Student: The target is a DUF7041 domain-containing protein from Araneoidea.

Target sequence: MPNEWDSNQISHVVVKPPPFWKHNPVLWFGRLEAQFELAKILNDTTKFNYVLSAVESDILNSVSDLVLKPPENGKYDALKKRLIKVHSESEDSNIRILL

Starting nanobody: QLQLVESGGGLVQAGGSLRLSCTASGFVIQMGWFRQGPGKEREFVASIMLADGSTYYADSVKGRFTISRDNAKNTLYLQMNSLKSEDTAVYYCATGKRYSFGYDLPSSYKYWGKGTRVTVSS

Predicted structure:
């Protein structure tokens, strides 16, 4: 990076994900990914860790196998797909209760 | 009601070694070791991010202490070699509700063990 302004801008950009939206995980991941793009975050493990920073342990426990033994590659995408799947199934159950 | 239980403390001569253990009663993703010497503030020793195995150490212990985990036993270890009198402290195991990028900050950790005492004699 060529100058002090660019360095300071990059070094002070912090991704601060909102708390996980368990009732709309697709939109939540969309928001998170926009933040990754703005902050130029590309690293798979870094993205994975940002998800872990925004999701509390009671929710992570439902995907604990993936959290404790993540694949070497593609761990962010695997965690994203699993969290969406788990909460889409929960939303289906809630809809059935209301019907 | 996550519980952390430390063990392995004791009396050891300077230059000696000890291995501390911490067993968690439930799911954890990030764990750390802190210590508090007589009349001192609690200070960071080491931490591990369990998903990727990343480890961090205080400068005062680098090269002498090693943090590790046995996933099968849900147990965190701190191998302490080349012990010095300055290492005398109560050692605490800690974890949080979520992953924290502030791995060396006590405020990042919500759950703490009762501690295990390490005394290093000269």
């Amino acid at each position: 990076m060529p100058n002090e302004w660019d360095s300071n801008q990059i070094s002070h950009v912090v991704v601060k994900p909102p708390p996980f939206w368990k009732h709309n995980p697709v939109l939540w991941f969309g928001r998170l990914e926009a933040q990754f793009e703005l902050a130029k975050i590309l690293n798979d493990t870094t993205k994975f860790n940002y998800v872990l920073s925004a999701v509390e342990s009671d929710i992570l426990n439902s995907v604990s196998d993936l959290v404790l033994k993540p694949p070497e590659n593609g761990k962010y995408d695997a965690l994203k797909k699993r969290l969406i799947k788990v909460h889409s199934e929960s939303e289906d159950s809630n809809i059935r209760i209301l019907l | 009601q996550l519980q952390l239980v430390e063990s392995g403390g004791g009396l050891v001569q300077a230059g000696g070694s000890l291995r501390l253990s911490c067993t968690a009663s439930g799911f954890v993703i990030q764990m750390g070791w802190f210590r508090q010497g007589p009349g001192k503030e609690r200070e960071f020793v080491a931490s591990i991010m369990l998903a990727d195995g990343s480890t961090y150490y205080a400068d005062s212990v680098k090269g002498r202490f090693t943090i590790s985990r046995d996933n099968a036993k849900n147990t965190l270890y701190l191998q302490m070699n080349s012990l010095k009198s300055e290492d005398t402290a109560v050692y605490y195991c800690a974890t949080g509700k979520r992953y924290s990028f502030g791995y060396d900050l006590p405020s990042s950790y919500k759950y703490w063990g009762k501690g295990t005492r390490v005394t290093v004699s000269s």

Tutor: All structures and outcomes here are computed predictions, judged at the binding interface rather than measured.

Student: Numbering the nanobody sequentially, the first candidate is M31V. Binder Met31 has no steady contact with the target. What does the mutation do to the interaction?

Tutor: Nothing notable; the predicted interaction holds, and the starting design remains our baseline. Val31 makes no steady contact either, and some contacts with target Ser53 and Val67 lapse elsewhere without evident cost.

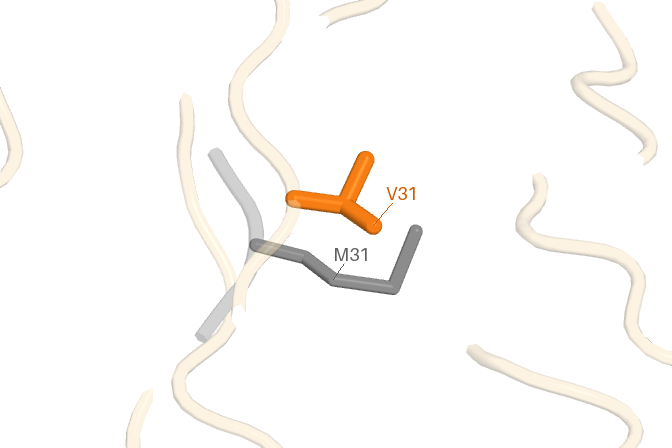
M31V is shown with the old side chain gray and the new one orange; target residues, otherwise blue, are too distant to appear. Each close-up shows one of several predicted models, with close polar atoms joined by dashes; the discussion ignores those that don't recur across predictions.

Student: Binder Met49 rests against target Leu52. Is M49H worth pursuing for binding?

Tutor: No, it is predicted to bind worse, so Met49 stays. No reliable pose emerges to show new contacts. Perhaps a rigid ring fits poorly where methionine's flexible chain lies.

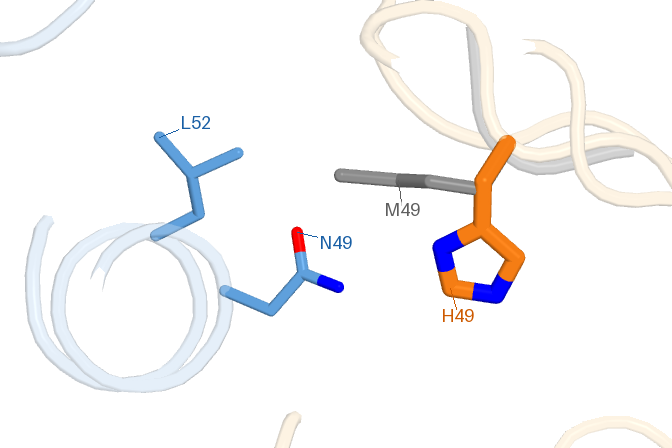
M49H is overlaid on the baseline pose beside target Asn49 and Leu52.

Student: Binder Ala51 grazes target Phe48, Leu52, Val67 and Pro70. Binder Tyr99 lies against target Asn49, Leu52 and Ser53, with a backbone hydrogen bond to that leucine. How would you classify binding with A51L and Y99S?

Tutor: Decreased, in the prediction, so neither is kept. The candidate cannot be placed with confidence. Leucine may crowd its site, or serine may lose the ring's packing; the pair doesn't separate these possibilities.

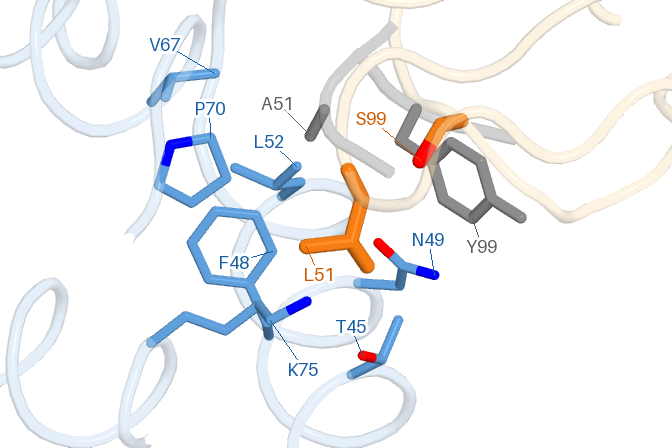
A51L and Y99S are overlaid on the baseline pose near target residues including Phe48, Asn49, Leu52 and Val67.

Student: Back to binder Met49, against target Leu52. What does M49N do to the interaction?

Tutor: It loosens the modelled interaction, and the baseline stands. The pose is uncertain, but asparagine is shorter than methionine and may not reach the target well.

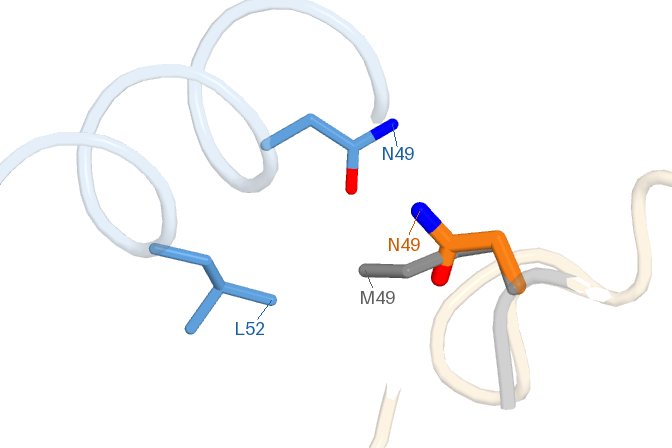
M49N is overlaid on the baseline pose beside target Asn49 and Leu52.

Student: Binder Phe101 sits against target Asn49 and Tyr50. Is F101H worth pursuing?

Tutor: No, it is expected to bind worse, and Phe101 stays. Without a dependable pose, I can only infer that histidine's smaller, more polar ring covers this patch less well.

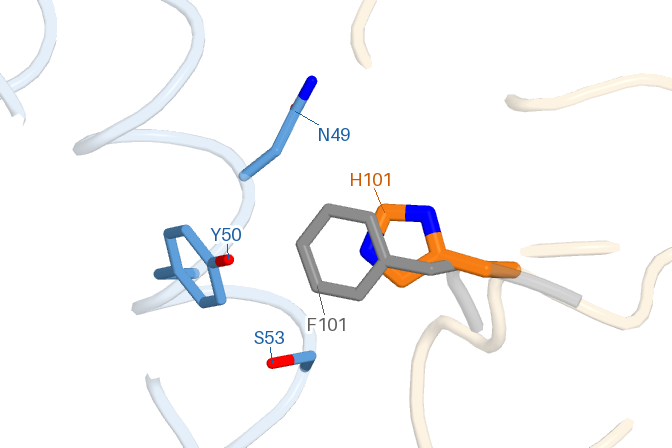
F101H is shown with target Asn49, Tyr50 and Ser53.

Student: Binder Ile29 touches target Leu52 and Val67, while binder Tyr99 covers target Asn49, Leu52 and Ser53. With I29L and Y99H, is binding increased, decreased or unchanged?

Tutor: Predicted binding is decreased, so both are dropped. No clear pose results. Leucine branches differently from isoleucine, and histidine offers less ring surface than tyrosine, so either could disturb the fit around target Leu52.

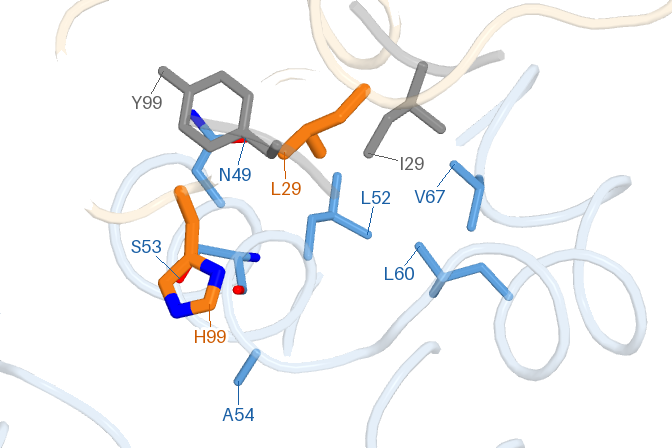
I29L and Y99H are overlaid on the baseline pose near target residues including Asn49, Leu52, Ser53 and Val67.

Student: Binder Phe27 spans target Leu60, Asn61, Ser64, Val67 and Leu68, and binder Phe101 meets target Asn49 and Tyr50. What do F27V and F101N do together?

Tutor: They loosen the predicted interaction, leaving the baseline as it is. The new contacts are uncertain. Replacing both rings with smaller side chains probably sacrifices packing on the target's helices, though neither mutation can be singled out.

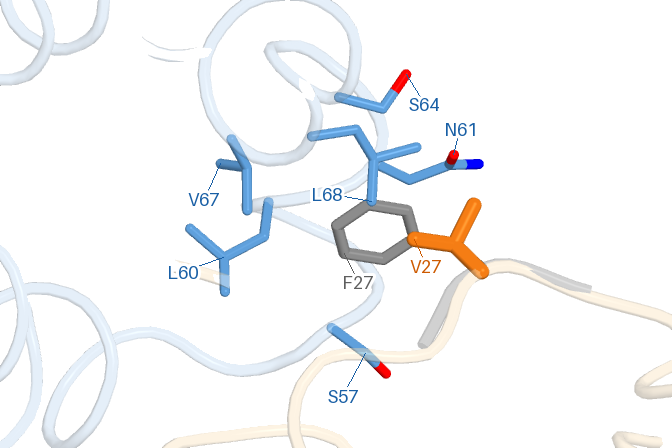
F27V is overlaid on the baseline pose with target Ser57, Leu60, Asn61, Ser64, Val67 and Leu68.

Student: Binder Asp52 only brushes target Asn49. Is D52T worth pursuing?

Tutor: Yes, it is predicted to bind better and becomes the baseline. Binder Thr52 settles against target Phe48, and binder Phe101 gains contact with target Ser53. Threonine is uncharged and carries a methyl group, which likely suits an aromatic neighbour better than aspartate's water-loving carboxylate does.

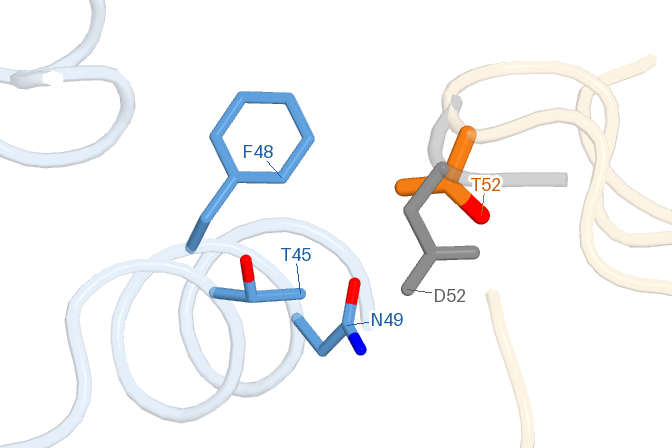
D52T is shown with target Thr45, Phe48 and Asn49.

Student: Binder Leu50 makes glancing contact with target Leu68. How would you classify the effect of L50M?

Tutor: Computed binding is unchanged, so the baseline keeps leucine. Methionine also just skims target Leu68. Exchanging nonpolar side chains at such a marginal contact probably buries little new surface.

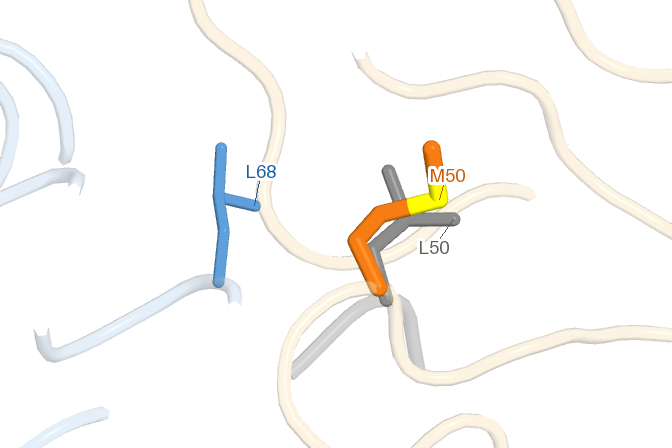
L50M is shown with target Leu68.

Student: Binder Phe101 now touches target Asn49, Tyr50 and Ser53. What does F101Y do to the interaction?

Tutor: It greatly loosens the predicted interaction and is not kept. There is no trustworthy pose. Tyrosine adds only a hydroxyl, so the ring's tip may lack room for it, or a hydrogen-bond partner to compensate for taking it out of water.

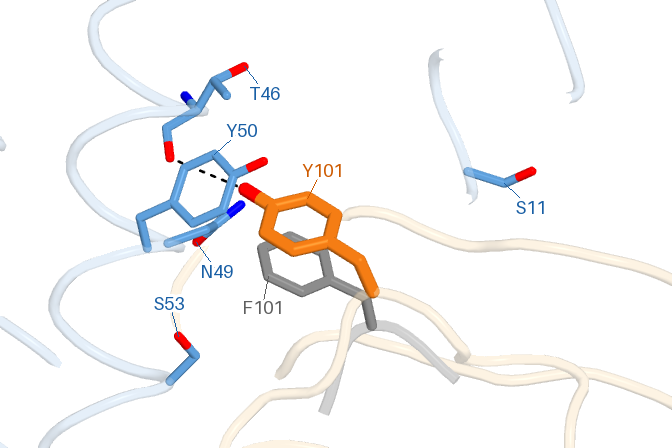
F101Y is shown with target Ser11, Thr46, Asn49, Tyr50 and Ser53.

Student: Binder Phe27 lies along the target patch from Ser57 to Leu68, and binder Phe101 against target Asn49, Tyr50 and Ser53. Is F27L with F101Q worth pursuing?

Tutor: No, predicted binding is far worse, and both phenylalanines stay. The candidate's placement is unresolved. Leucine remains nonpolar and glutamine is polar, but neither supplies a broad aromatic face, and either loss could matter.

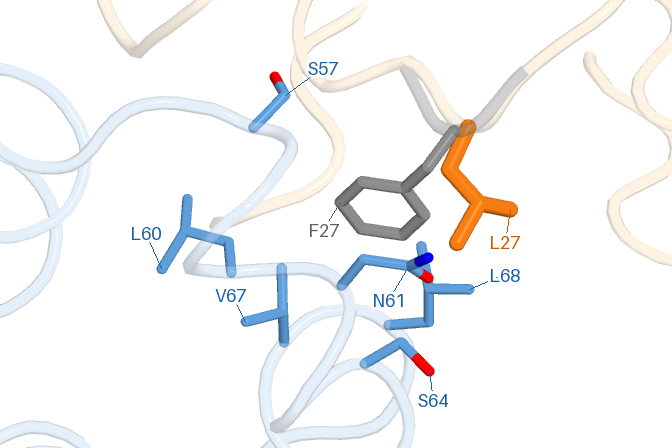
F27L is overlaid on the baseline pose with target Ser57, Leu60, Asn61, Ser64, Val67 and Leu68.

Student: Binder Lys97 hydrogen-bonds through its backbone to target Ser57, and binder Tyr99 contacts target Asn49, Leu52 and Ser53. How would you classify binding with K97D and Y99F?

Tutor: Sharply decreased, by prediction, so the baseline stands. No convincing pose appears. Aspartate might be repelled by nearby target Glu56 or unsettle the backbone pairing, but this candidate alone cannot rule out the loss of tyrosine's hydroxyl.

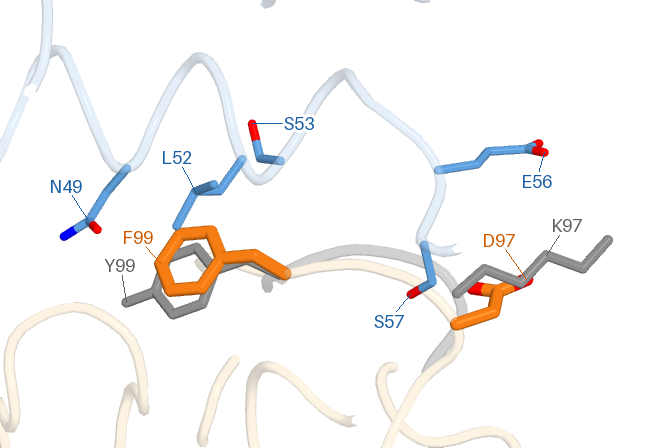
K97D and Y99F are shown with target Asn49, Leu52, Ser53, Glu56 and Ser57.

Student: Y99F also comes paired with A51S. Binder Ala51 now rests on target Phe48 and Val67, and binder Tyr99 still covers target Asn49, Leu52 and Ser53. What happens to the interaction?

Tutor: Nothing notable; the modelled interaction holds, and neither is adopted. Ser51 keeps alanine's contacts, while Phe99 keeps tyrosine's, including the backbone bond to target Leu52. The hydroxyl thus looks dispensable, which makes K97D the likelier cause of the previous decline.

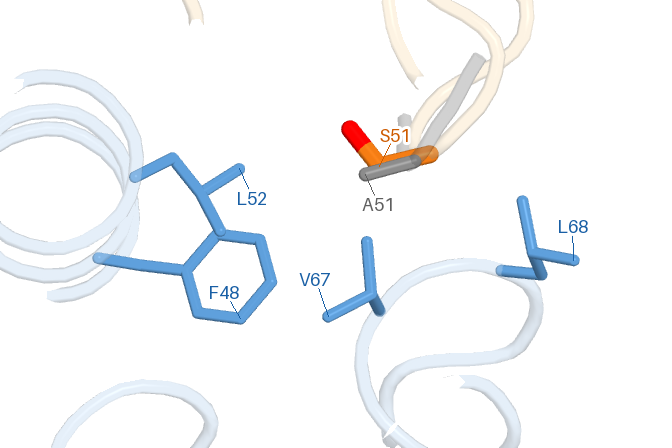
A51S is shown with target Phe48, Leu52, Val67 and Leu68.

Student: F101L replaces the binder's ring against target Asn49, Tyr50 and Ser53. Is it worth pursuing?

Tutor: No, it is expected to bind much worse, so Phe101 remains. The pose is again unreliable. Being nonpolar is apparently not enough: taken with the histidine and tyrosine results, this suggests a site that suits phenylalanine's particular size and flat, unsubstituted ring.

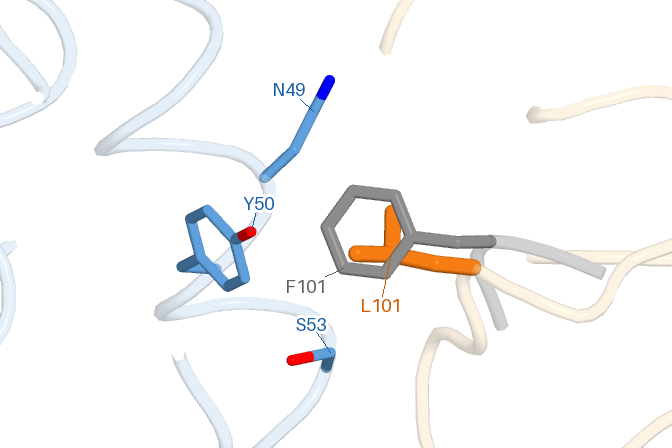
F101L is shown with target Asn49, Tyr50 and Ser53.

Student: Binder Ala51 touches target Phe48 and Val67. Binder Arg98 runs along target Ser53, Ala54, Val55 and Glu56, forming a salt bridge with the glutamate. Is binding increased, decreased or unchanged with A51F and R98V?

Tutor: Greatly decreased, as computed, and both are discarded. I have no firm pose to read. Valine cannot form the salt bridge, and phenylalanine may overfill alanine's space; either or both could be responsible.

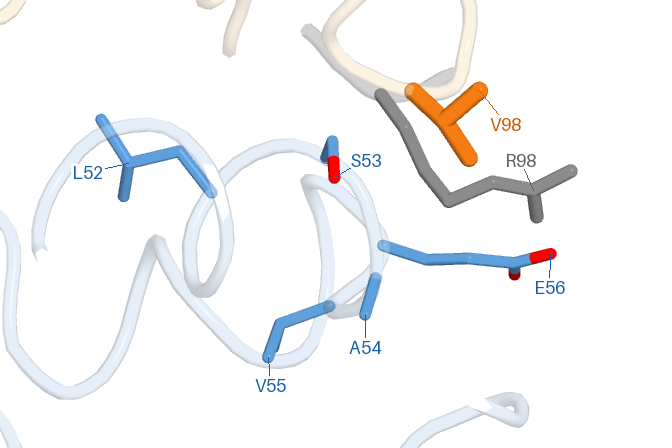
R98V is overlaid on the baseline pose with target Leu52, Ser53, Ala54, Val55 and Glu56.

Student: Binder Met49 still leans on target Leu52. What does M49Q do to the interaction?

Tutor: It greatly tightens the predicted interaction and joins D52T in the baseline. Binder Gln49 hydrogen-bonds to target Asn49 in place of the old packing, while binder Phe27 loses contact with target Val67. Glutamine probably succeeds by combining methionine's reach and flexibility with a polar tip. Asparagine has the same amide on a shorter chain, and histidine is more rigid, so neither may be able to position that bond.

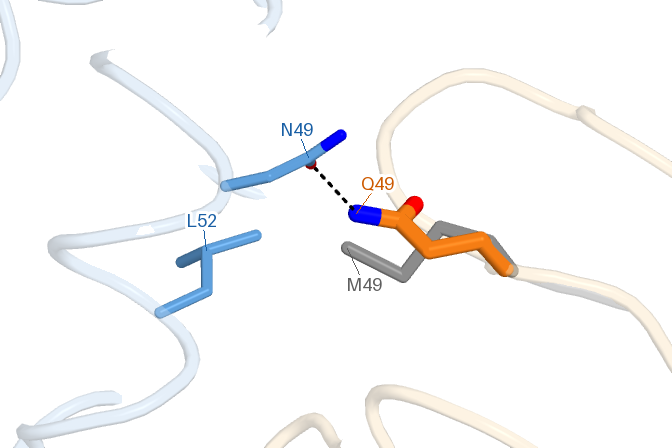
M49Q is shown with target Asn49 and Leu52.

Student: Neither Met31 nor Gly102 of the binder steadily touches the target. Is M31V with G102D worth pursuing?

Tutor: Yes, the pair is predicted to bind better, and both enter the baseline. Neither new residue makes steady contact, and binder Arg98 loses a hydrogen bond to the backbone of target Ser53, so the contacts don't explain the gain. M31V alone made little difference, which hints at G102D, but that was on a different baseline.

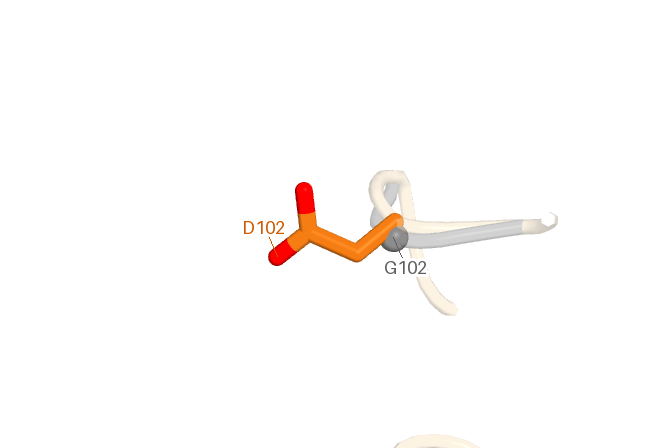
G102D is shown with no target residue near enough to draw.

Student: Binder Ile29 now touches target Leu52, and binder Ala51 meets target Phe48 and Val67. How would you classify binding with I29F and A51W?

Tutor: Strongly decreased in the prediction, so neither is kept. Binder Phe29 reaches target Leu52, Ser57, Leu60 and Val67, and binder Phe27 regains that valine. Binder Trp51 contacts target Phe48, Asn49 and Leu52, hydrogen-bonding to the asparagine. However, binder Gln49 loses its own bond to target Asn49, and binder Thr52 comes off target Phe48. The added bulk seems to displace interactions more valuable than those it creates.

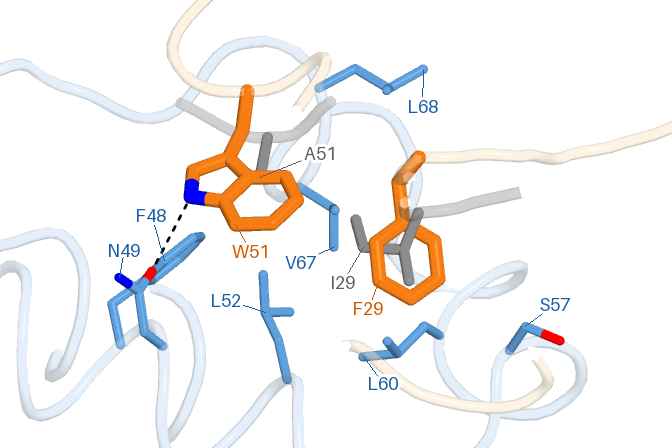
I29F and A51W are shown with target residues including Phe48, Asn49, Leu52, Ser57, Leu60 and Val67.

Student: Binder Asp104 has no lasting contact with the target. What does D104Y do to the interaction?

Tutor: Nothing notable; the predicted interaction holds, and Asp104 stays. Tyrosine makes no lasting contact either, probably explaining why so large a chemical change matters so little.

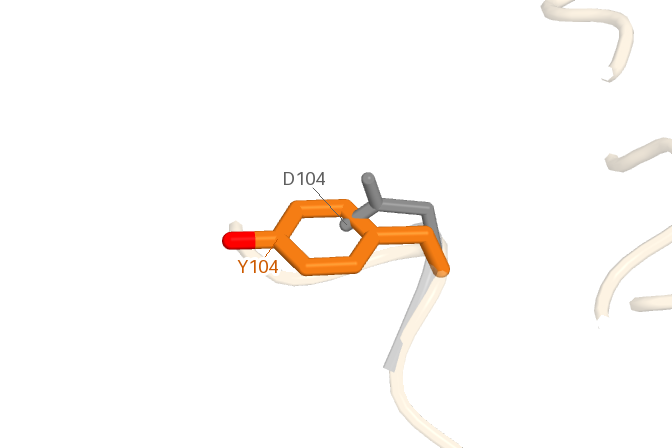
D104Y is shown with no target residue near enough to draw.

Student: Which design is best overall?

Tutor: The one carrying M31V, M49Q, D52T and G102D. It has a confidently modelled interface and is predicted to bind far better than the starting nanobody.

Its sequence: QLQLVESGGGLVQAGGSLRLSCTASGFVIQVGWFRQGPGKEREFVASIQLATGSTYYADSVKGRFTISRDNAKNTLYLQMNSLKSEDTAVYYCATGKRYSFDYDLPSSYKYWGKGTRVTVSS

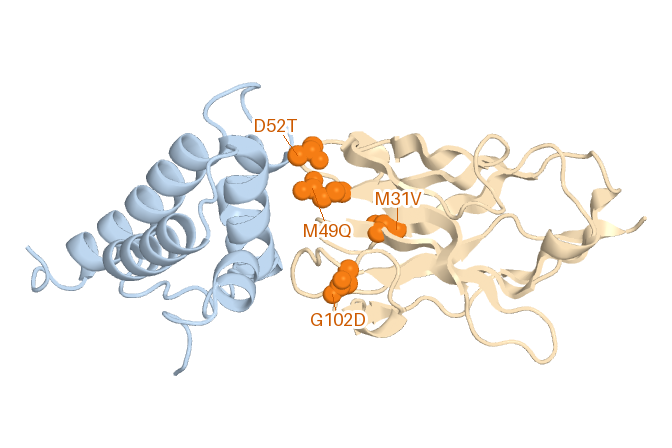
The final complex shows the target in pale blue and the binder in pale orange, with side chains that differ from the start as orange spheres.

Student: What does this target want from a binder?

Tutor: The predictions favor glutamine at binder position 49, long enough to hydrogen-bond to target Asn49, and threonine at binder position 52, against target Phe48. Beside them, binder position 51 does best small, as alanine or serine. Val31 and Asp102 help as a pair, for reasons the contacts don't reveal.

They also favor keeping the binder's aromatic rings. Phe101, against target Asn49, Tyr50 and Ser53, tolerates none of the replacements tried, while position 99 appears to accept tyrosine or phenylalanine. Other support comes only from paired mutations, so it is less certain: binder Phe27 on the helical patch around target Leu60, binder Ile29 on target Leu52, binder Arg98 in a salt bridge with target Glu56, and binder Lys97 bonded through its backbone to target Ser57.

The predictions argue against shrinking those rings or putting asparagine or histidine at binder position 49, and probably against bulk at 29 and 51 or a negative charge at 97. Above all, they discourage adding contacts at the expense of the well-placed ones on target Phe48 and Asn49.